User: How does a small protein grip a surface where exposed hydrophobic side chains sit among charges? The site is on DNA polymerase III subunit beta from Desulforamulus profundi.

Target sequence: MVKTNVVKKDINKIIQALQQKNIRVNYIVLYGSHAKEKAEKDSDIDIAVISPDFGQDPLNDSKLVYKSIFTLDIEPNFDVKTYSPEEFEKSDHFLCKK

Starting minibinder: VRVRLRFPISRALARNHIDVEGIRFDAENRRVYIEASSVGEVERIHDAVERAFEEIARREGRASRELIEAQRELLRLLIRLRRAVRRLQ

Predicted structure:
Amino acid sequence: MVKTNVVKKDINKIIQALQQKNIRVNYIVLYGSHAKEKAEKDSDIDIAVISPDFGQDPLNDSKLVYKSIFTLDIEPNFDVKTYSPEEFEKSDHFLCKK
Amino acid sequence: VRVRLRFPISRALARNHIDVEGIRFDAENRRVYIEASSVGEVERIHDAVERAFEEIARREGRASRELIEAQRELLRLLIRLRRAVRRLQ
């Protein structure tokens, strides 16, 4: 089981890495099994990263986030989707923070 | 020590497989094999994967939703490879 405070700490590291690349992060949404309680061992942690700097080049948006995670020495496996605020408002995601 | 991992893959990645040293696709059976012996080698593979998907998008004139999903999936698997390699060093 992955503890919530460890995941929050690693998410903050991701935010800091993106900000160092001048990517504004409005918020990150944790969803799926890790948002609710207990996650199975080795399952991916589902997150959505919402940025006003995303949406124009989705391939590059995804690349930047995964590159940031790749260079961080963090343990959880994140499954990351990237959205502009406008895209996220129109998506089927049910969790929204901030 | 050389780490070799095998993963099932989505149809999106199988249809959009790429030619990168250290990655072998079995598109018919929807599997991928990835391998490396150092974190540095995984970093090189990661950069090559990024370039390969950018090239596909350029040749097709856009990045389709399927291509975006394929890249996301493979980059996520490379993080798993990095972790496995790092644990043996």

Expert: It has to cover the nonpolar groups while leaving nearby charges with water or a partner. Here the binder's second and third helices meet a target helix bearing L59, K63, Y66, K67 and F70, flanked by acidic residues. Every structure here, and every gain, loss or tie, is computed rather than measured.

User: Swaps are all in the binder, and each round starts from the best design so far, the parent sequence. What does H46F do?

Expert: It gives a large predicted gain and is carried forward. On helix 2, histidine touches the target's K67 and F70, while phenylalanine also reaches Y66. A less polar ring probably suits this aromatic patch, even though salt bridges from binder E50 and E54 disappear.

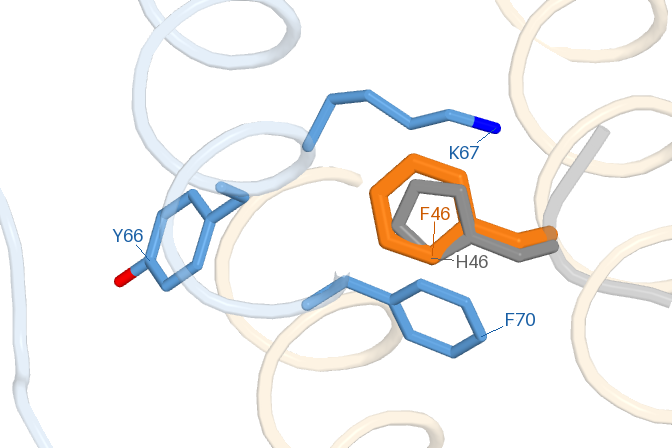
H46F beside target Y66, K67 and F70, with the old side chain gray, the new one orange and target residues blue. Throughout, dashed lines are the polar contacts of just the one model drawn; a bond that most other predictions lack is treated as absent in the text.

User: What about E43N, L67G, I68K and I79M together?

Expert: They score far below the parent sequence. No reliable pose emerges, so new contacts cannot be read. At stake are E43's salt bridge to target K67 and the isoleucines' packing against target P58, Y66, I69 and F70. Glycine may also loosen helix 3.

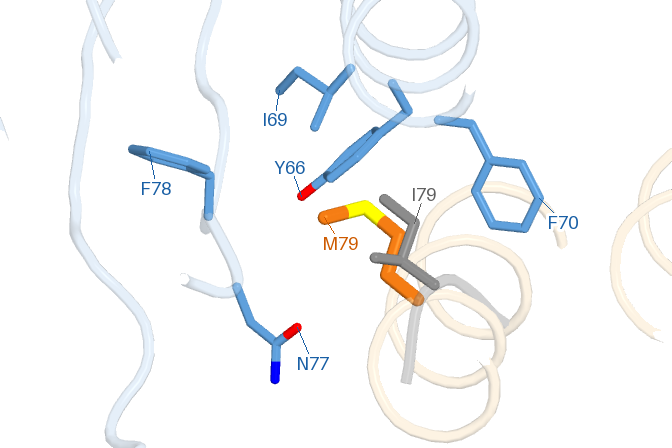
I79M with target Y66, I69, F70, N77 and F78.

User: And V42I with R83Q?

Expert: The predicted effect is neutral, so neither is kept. Isoleucine rests on target F70 as valine does. Glutamine retains arginine's hydrogen bond to the target's E75 backbone but loses those to I74 and N77, perhaps offset by new backbone bonds from binder R82.

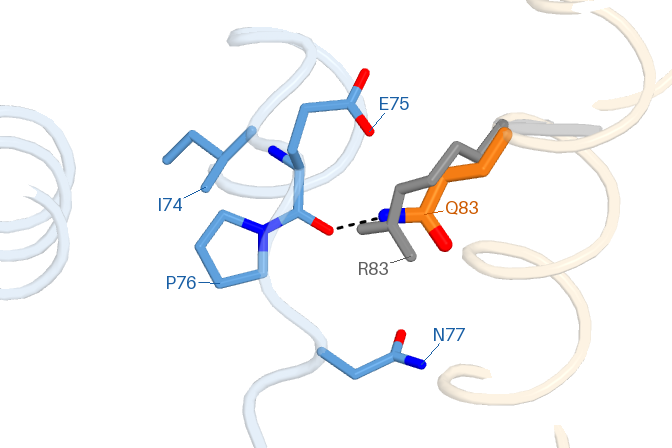
R83Q with target I74, E75, P76 and N77.

User: How do R62Y and R82K fare?

Expert: They tie in silico and are set aside. Neither residue at loop position 62 engages the target steadily. On helix 3, lysine keeps the hydrogen bond to target F70's backbone but drops the D73 salt bridge, which seems dispensable.

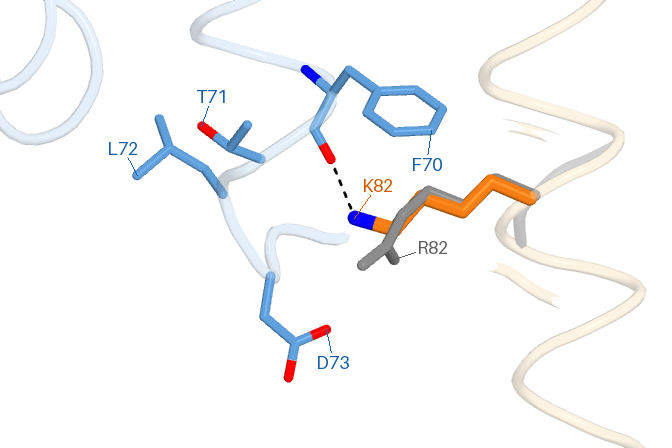
R82K with target F70, T71, L72 and D73.

User: What happens with F46I, D47A, F53H and Q71T?

Expert: They are predicted to weaken binding greatly. On the target, isoleucine touches F70 but no longer Y66 or K67, alanine forfeits the K67 salt bridge, and threonine loses the bond to L59's backbone. Position 53 only grazes L59 either way. No single swap can be blamed.

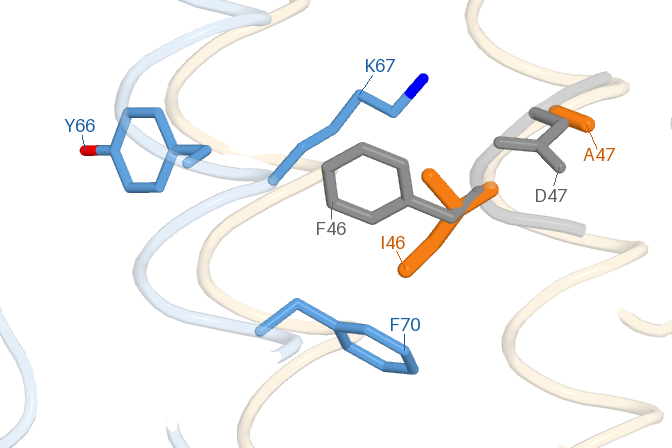
F46I and D47A with target Y66, K67 and F70.

User: And I79Y plus R82A?

Expert: That is a large predicted loss. Tyrosine leaves target F70, reaching N77 and the P76 backbone, while alanine gives up arginine's bonds to F70 and D73. The tyrosine may be too bulky for isoleucine's niche, though the pair is not separated.

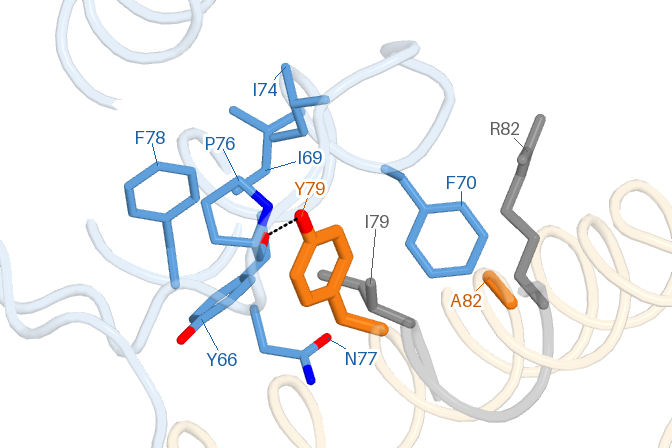
I79Y and R82A with target Y66, I69, F70 and the nearby I74 and P76.

User: What of E43A, F46I, E50D and E54I?

Expert: They score level with the parent sequence, which stays. I46 again loses target Y66 and K67, and A43 loses its K67 salt bridge, but D50 gains one with K63. I54 remains marginal. So the ring at 46 is replaceable in this company, and F46I alone may not explain its earlier group's loss.

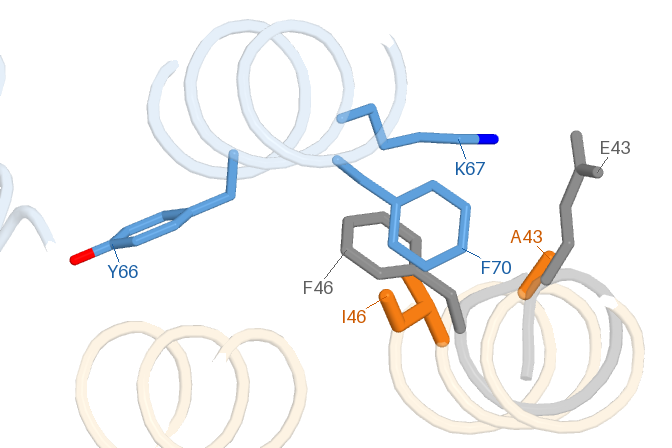
F46I and E43A with target Y66, K67 and F70.

User: What do L67V and Q71M do?

Expert: Predicted binding is essentially unchanged, and neither is adopted. Methionine trades glutamine's bond to the target's L59 backbone for wider packing over L59, S62 and K63, plausibly an even exchange. Binder position 67 had little contact to lose.

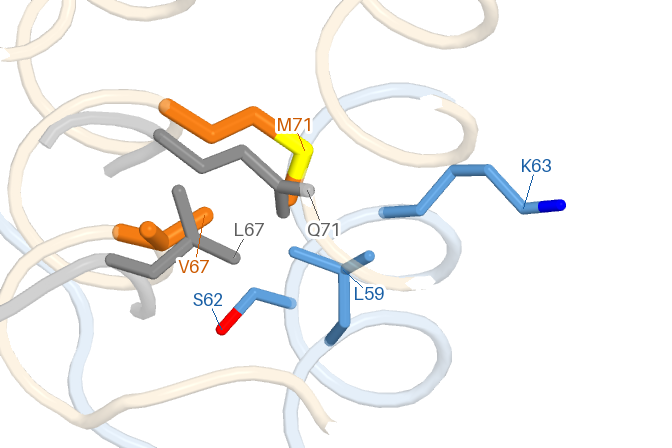
Q71M and L67V with target L59, S62 and K63.

User: How about A63L, I68G, R72Q and R76F?

Expert: The set underperforms badly in silico. Leucine adds contact with target P58, but glycine barely reaches it. Both arginines lose salt bridges to target D79, and R76 also loses D44. Phenylalanine lies against those acids without balancing their charge, one likely cost.

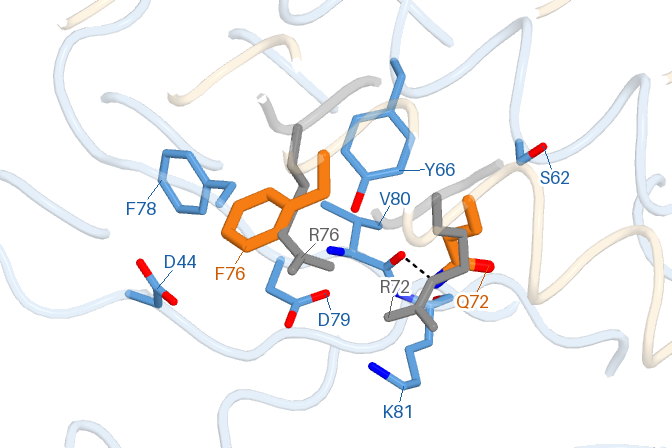
R76F and R72Q with target D44, Y66, D79, V80 and K81.

User: And I68V alone?

Expert: It makes no clear predicted difference and is left out. The smaller side chain on helix 3 touches target L59 instead of P58, exchanging one nonpolar contact for another.

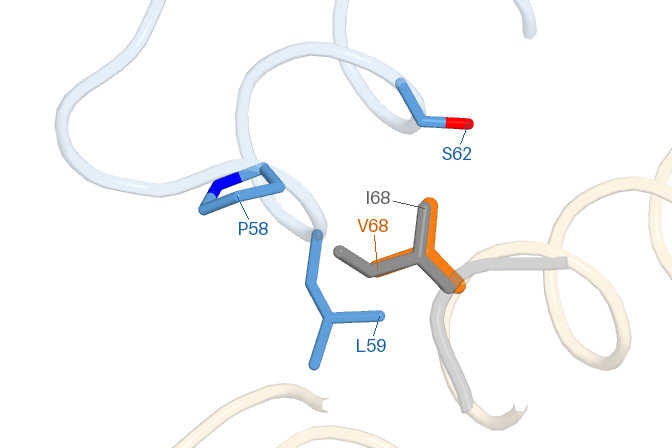
I68V with target P58, L59 and S62.

User: What about I68V with R72G?

Expert: This pair outperforms the parent sequence in silico, and both are kept. Since I68V alone is neutral, R72G appears to make the difference, at least alongside valine. Glycine surrenders arginine's contacts with target D79, V80 and K81, yet valine now touches both P58 and L59, and binder R76 gains a hydrogen bond to Y66. Removing a bulky charge may let its neighbors settle.

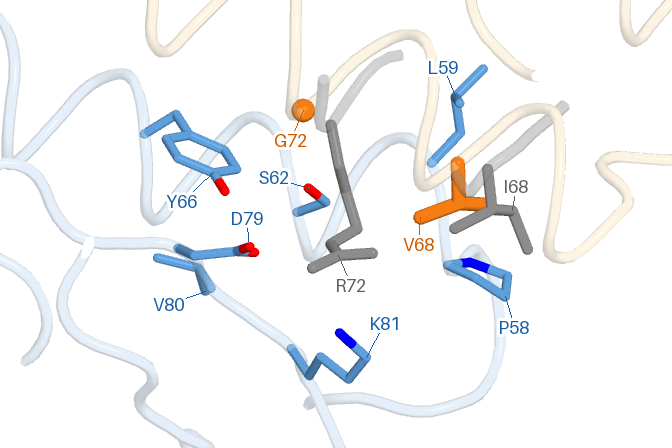
R72G and I68V with target P58, L59, Y66, D79, V80 and K81.

User: What follows from R76K, I79L, R82Y and R87N?

Expert: A steep predicted loss. On the target, lysine still pairs with D44 and D79 but misses the Y66 hydrogen bond, and leucine still touches I69 and F70. Tyrosine and asparagine lose salt bridges to D73 and E75. Less charge facing this acidic loop may contribute, as may subtler changes in shape.

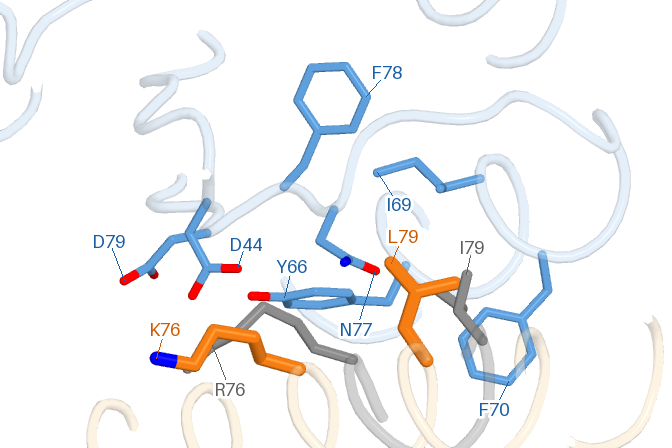
R76K and I79L with target D44, Y66, I69, F70 and D79.

User: And E54D, Q71F, L75A and R82K?

Expert: Together they are predicted to strengthen binding and enter the parent sequence. Phenylalanine gives up glutamine's backbone bond but spreads across target L59, S62, K63 and Y66. Alanine still touches Y66 and perhaps makes room for the ring. D54 pairs with target K63, while K82 exchanges the D73 salt bridge for a bond to F70's backbone. The credit belongs to the group.

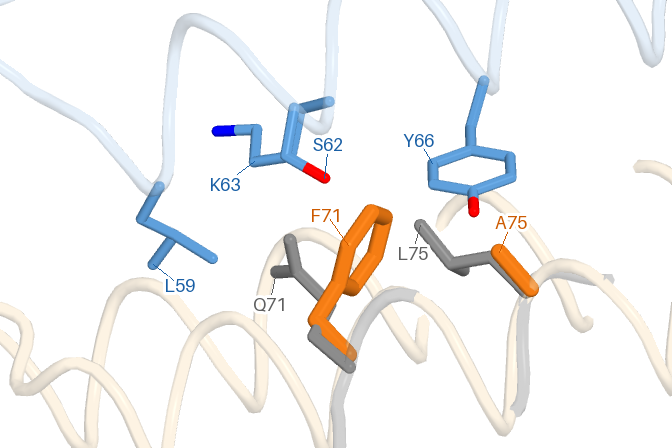
Q71F and L75A with target L59, S62, K63 and Y66.

User: What does R86D do?

Expert: It is neutral in silico, so arginine stays. A salt bridge to target D73 becomes a close approach of like charges. The contacts do not explain this tolerance, though water may screen the end of helix 3.

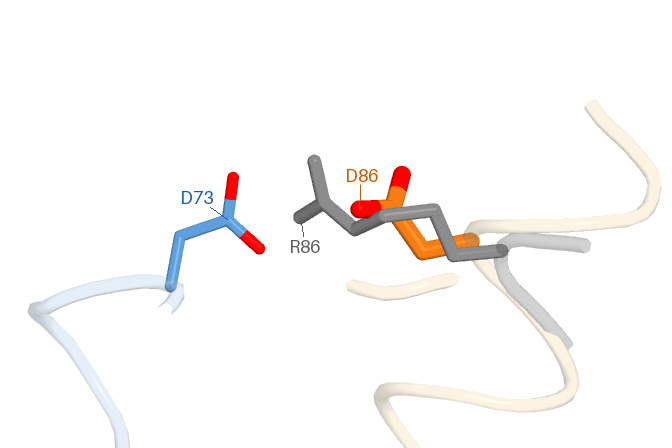
R86D with target D73.

User: How do F71W, A75F, R76E and I79R compare?

Expert: They score far below the parent sequence. Tryptophan loses target S62 and Y66, while F75 touches Y66 as alanine does. Glutamate abandons the salt bridges to target D44 and D79, and arginine brings charge against I69 and F70. Crowding and mismatched charge probably outweigh the new backbone bonds.

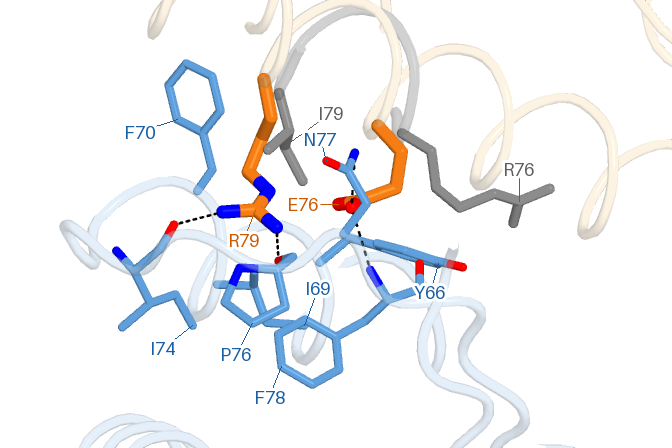
R76E and I79R with target Y66, I69, F70, I74, P76, N77 and F78.

User: And V42S, E50K, R76H and K82R?

Expert: Predicted binding weakens sharply. Serine scarcely reaches target F70, and K50 faces target K67 with a like charge instead of a salt bridge. Histidine hydrogen bonds to target D44 but loses both of arginine's salt bridges, and R82 lacks lysine's backbone bond. Several costs may add up.

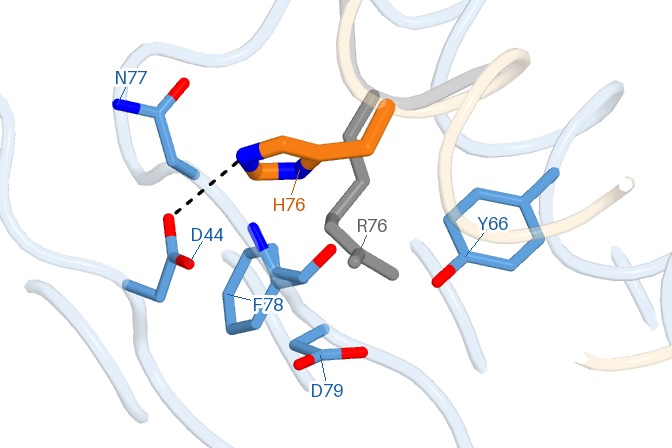
R76H with target D44, Y66, N77, F78 and D79.

User: Which design comes out best overall?

Expert: The one carrying H46F, E54D, I68V, Q71F, R72G, L75A and R82K. It scores far above the start, with a confidently predicted interface.

Final sequence: VRVRLRFPISRALARNHIDVEGIRFDAENRRVYIEASSVGEVERIFDAVERAFDEIARREGRASRELVEAFGELARLLIRLKRAVRRLQ

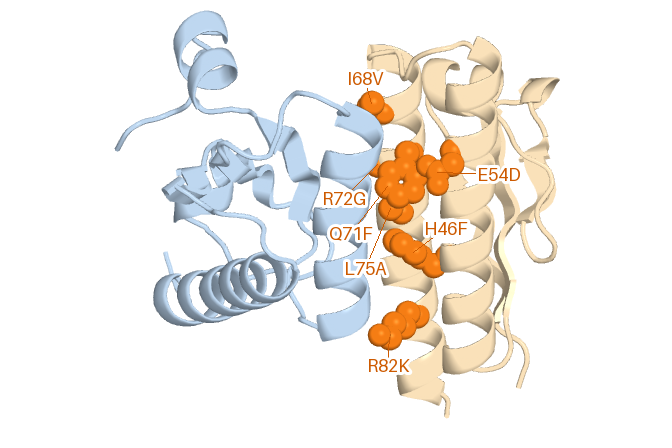
The final complex, with the target pale blue, the binder pale orange and side chains that differ from the start as orange spheres.

User: So what does this target want from a binder?

Expert: The predictions favor nonpolar cover along the target helix. Binder F46 against target Y66 and F70 has the clearest support. F71 beside a small A75 covers target L59 through Y66, while V42 and I79 meet target F70. Glycine at binder 72 is favored over arginine when paired with V68.

Around that core, they favor acids at binder 47, 50 and 54 facing target K63 and K67, and arginines at 76 and 80 facing the target's D44 and D79 region. Binder R82's salt bridge and R86's charge appear to matter less.

They argue against replacing binder R76 or I79, placing positive charge opposite the target's lysines, or enlarging binder 71 and 75 together, although each warning rests on swaps made in combination.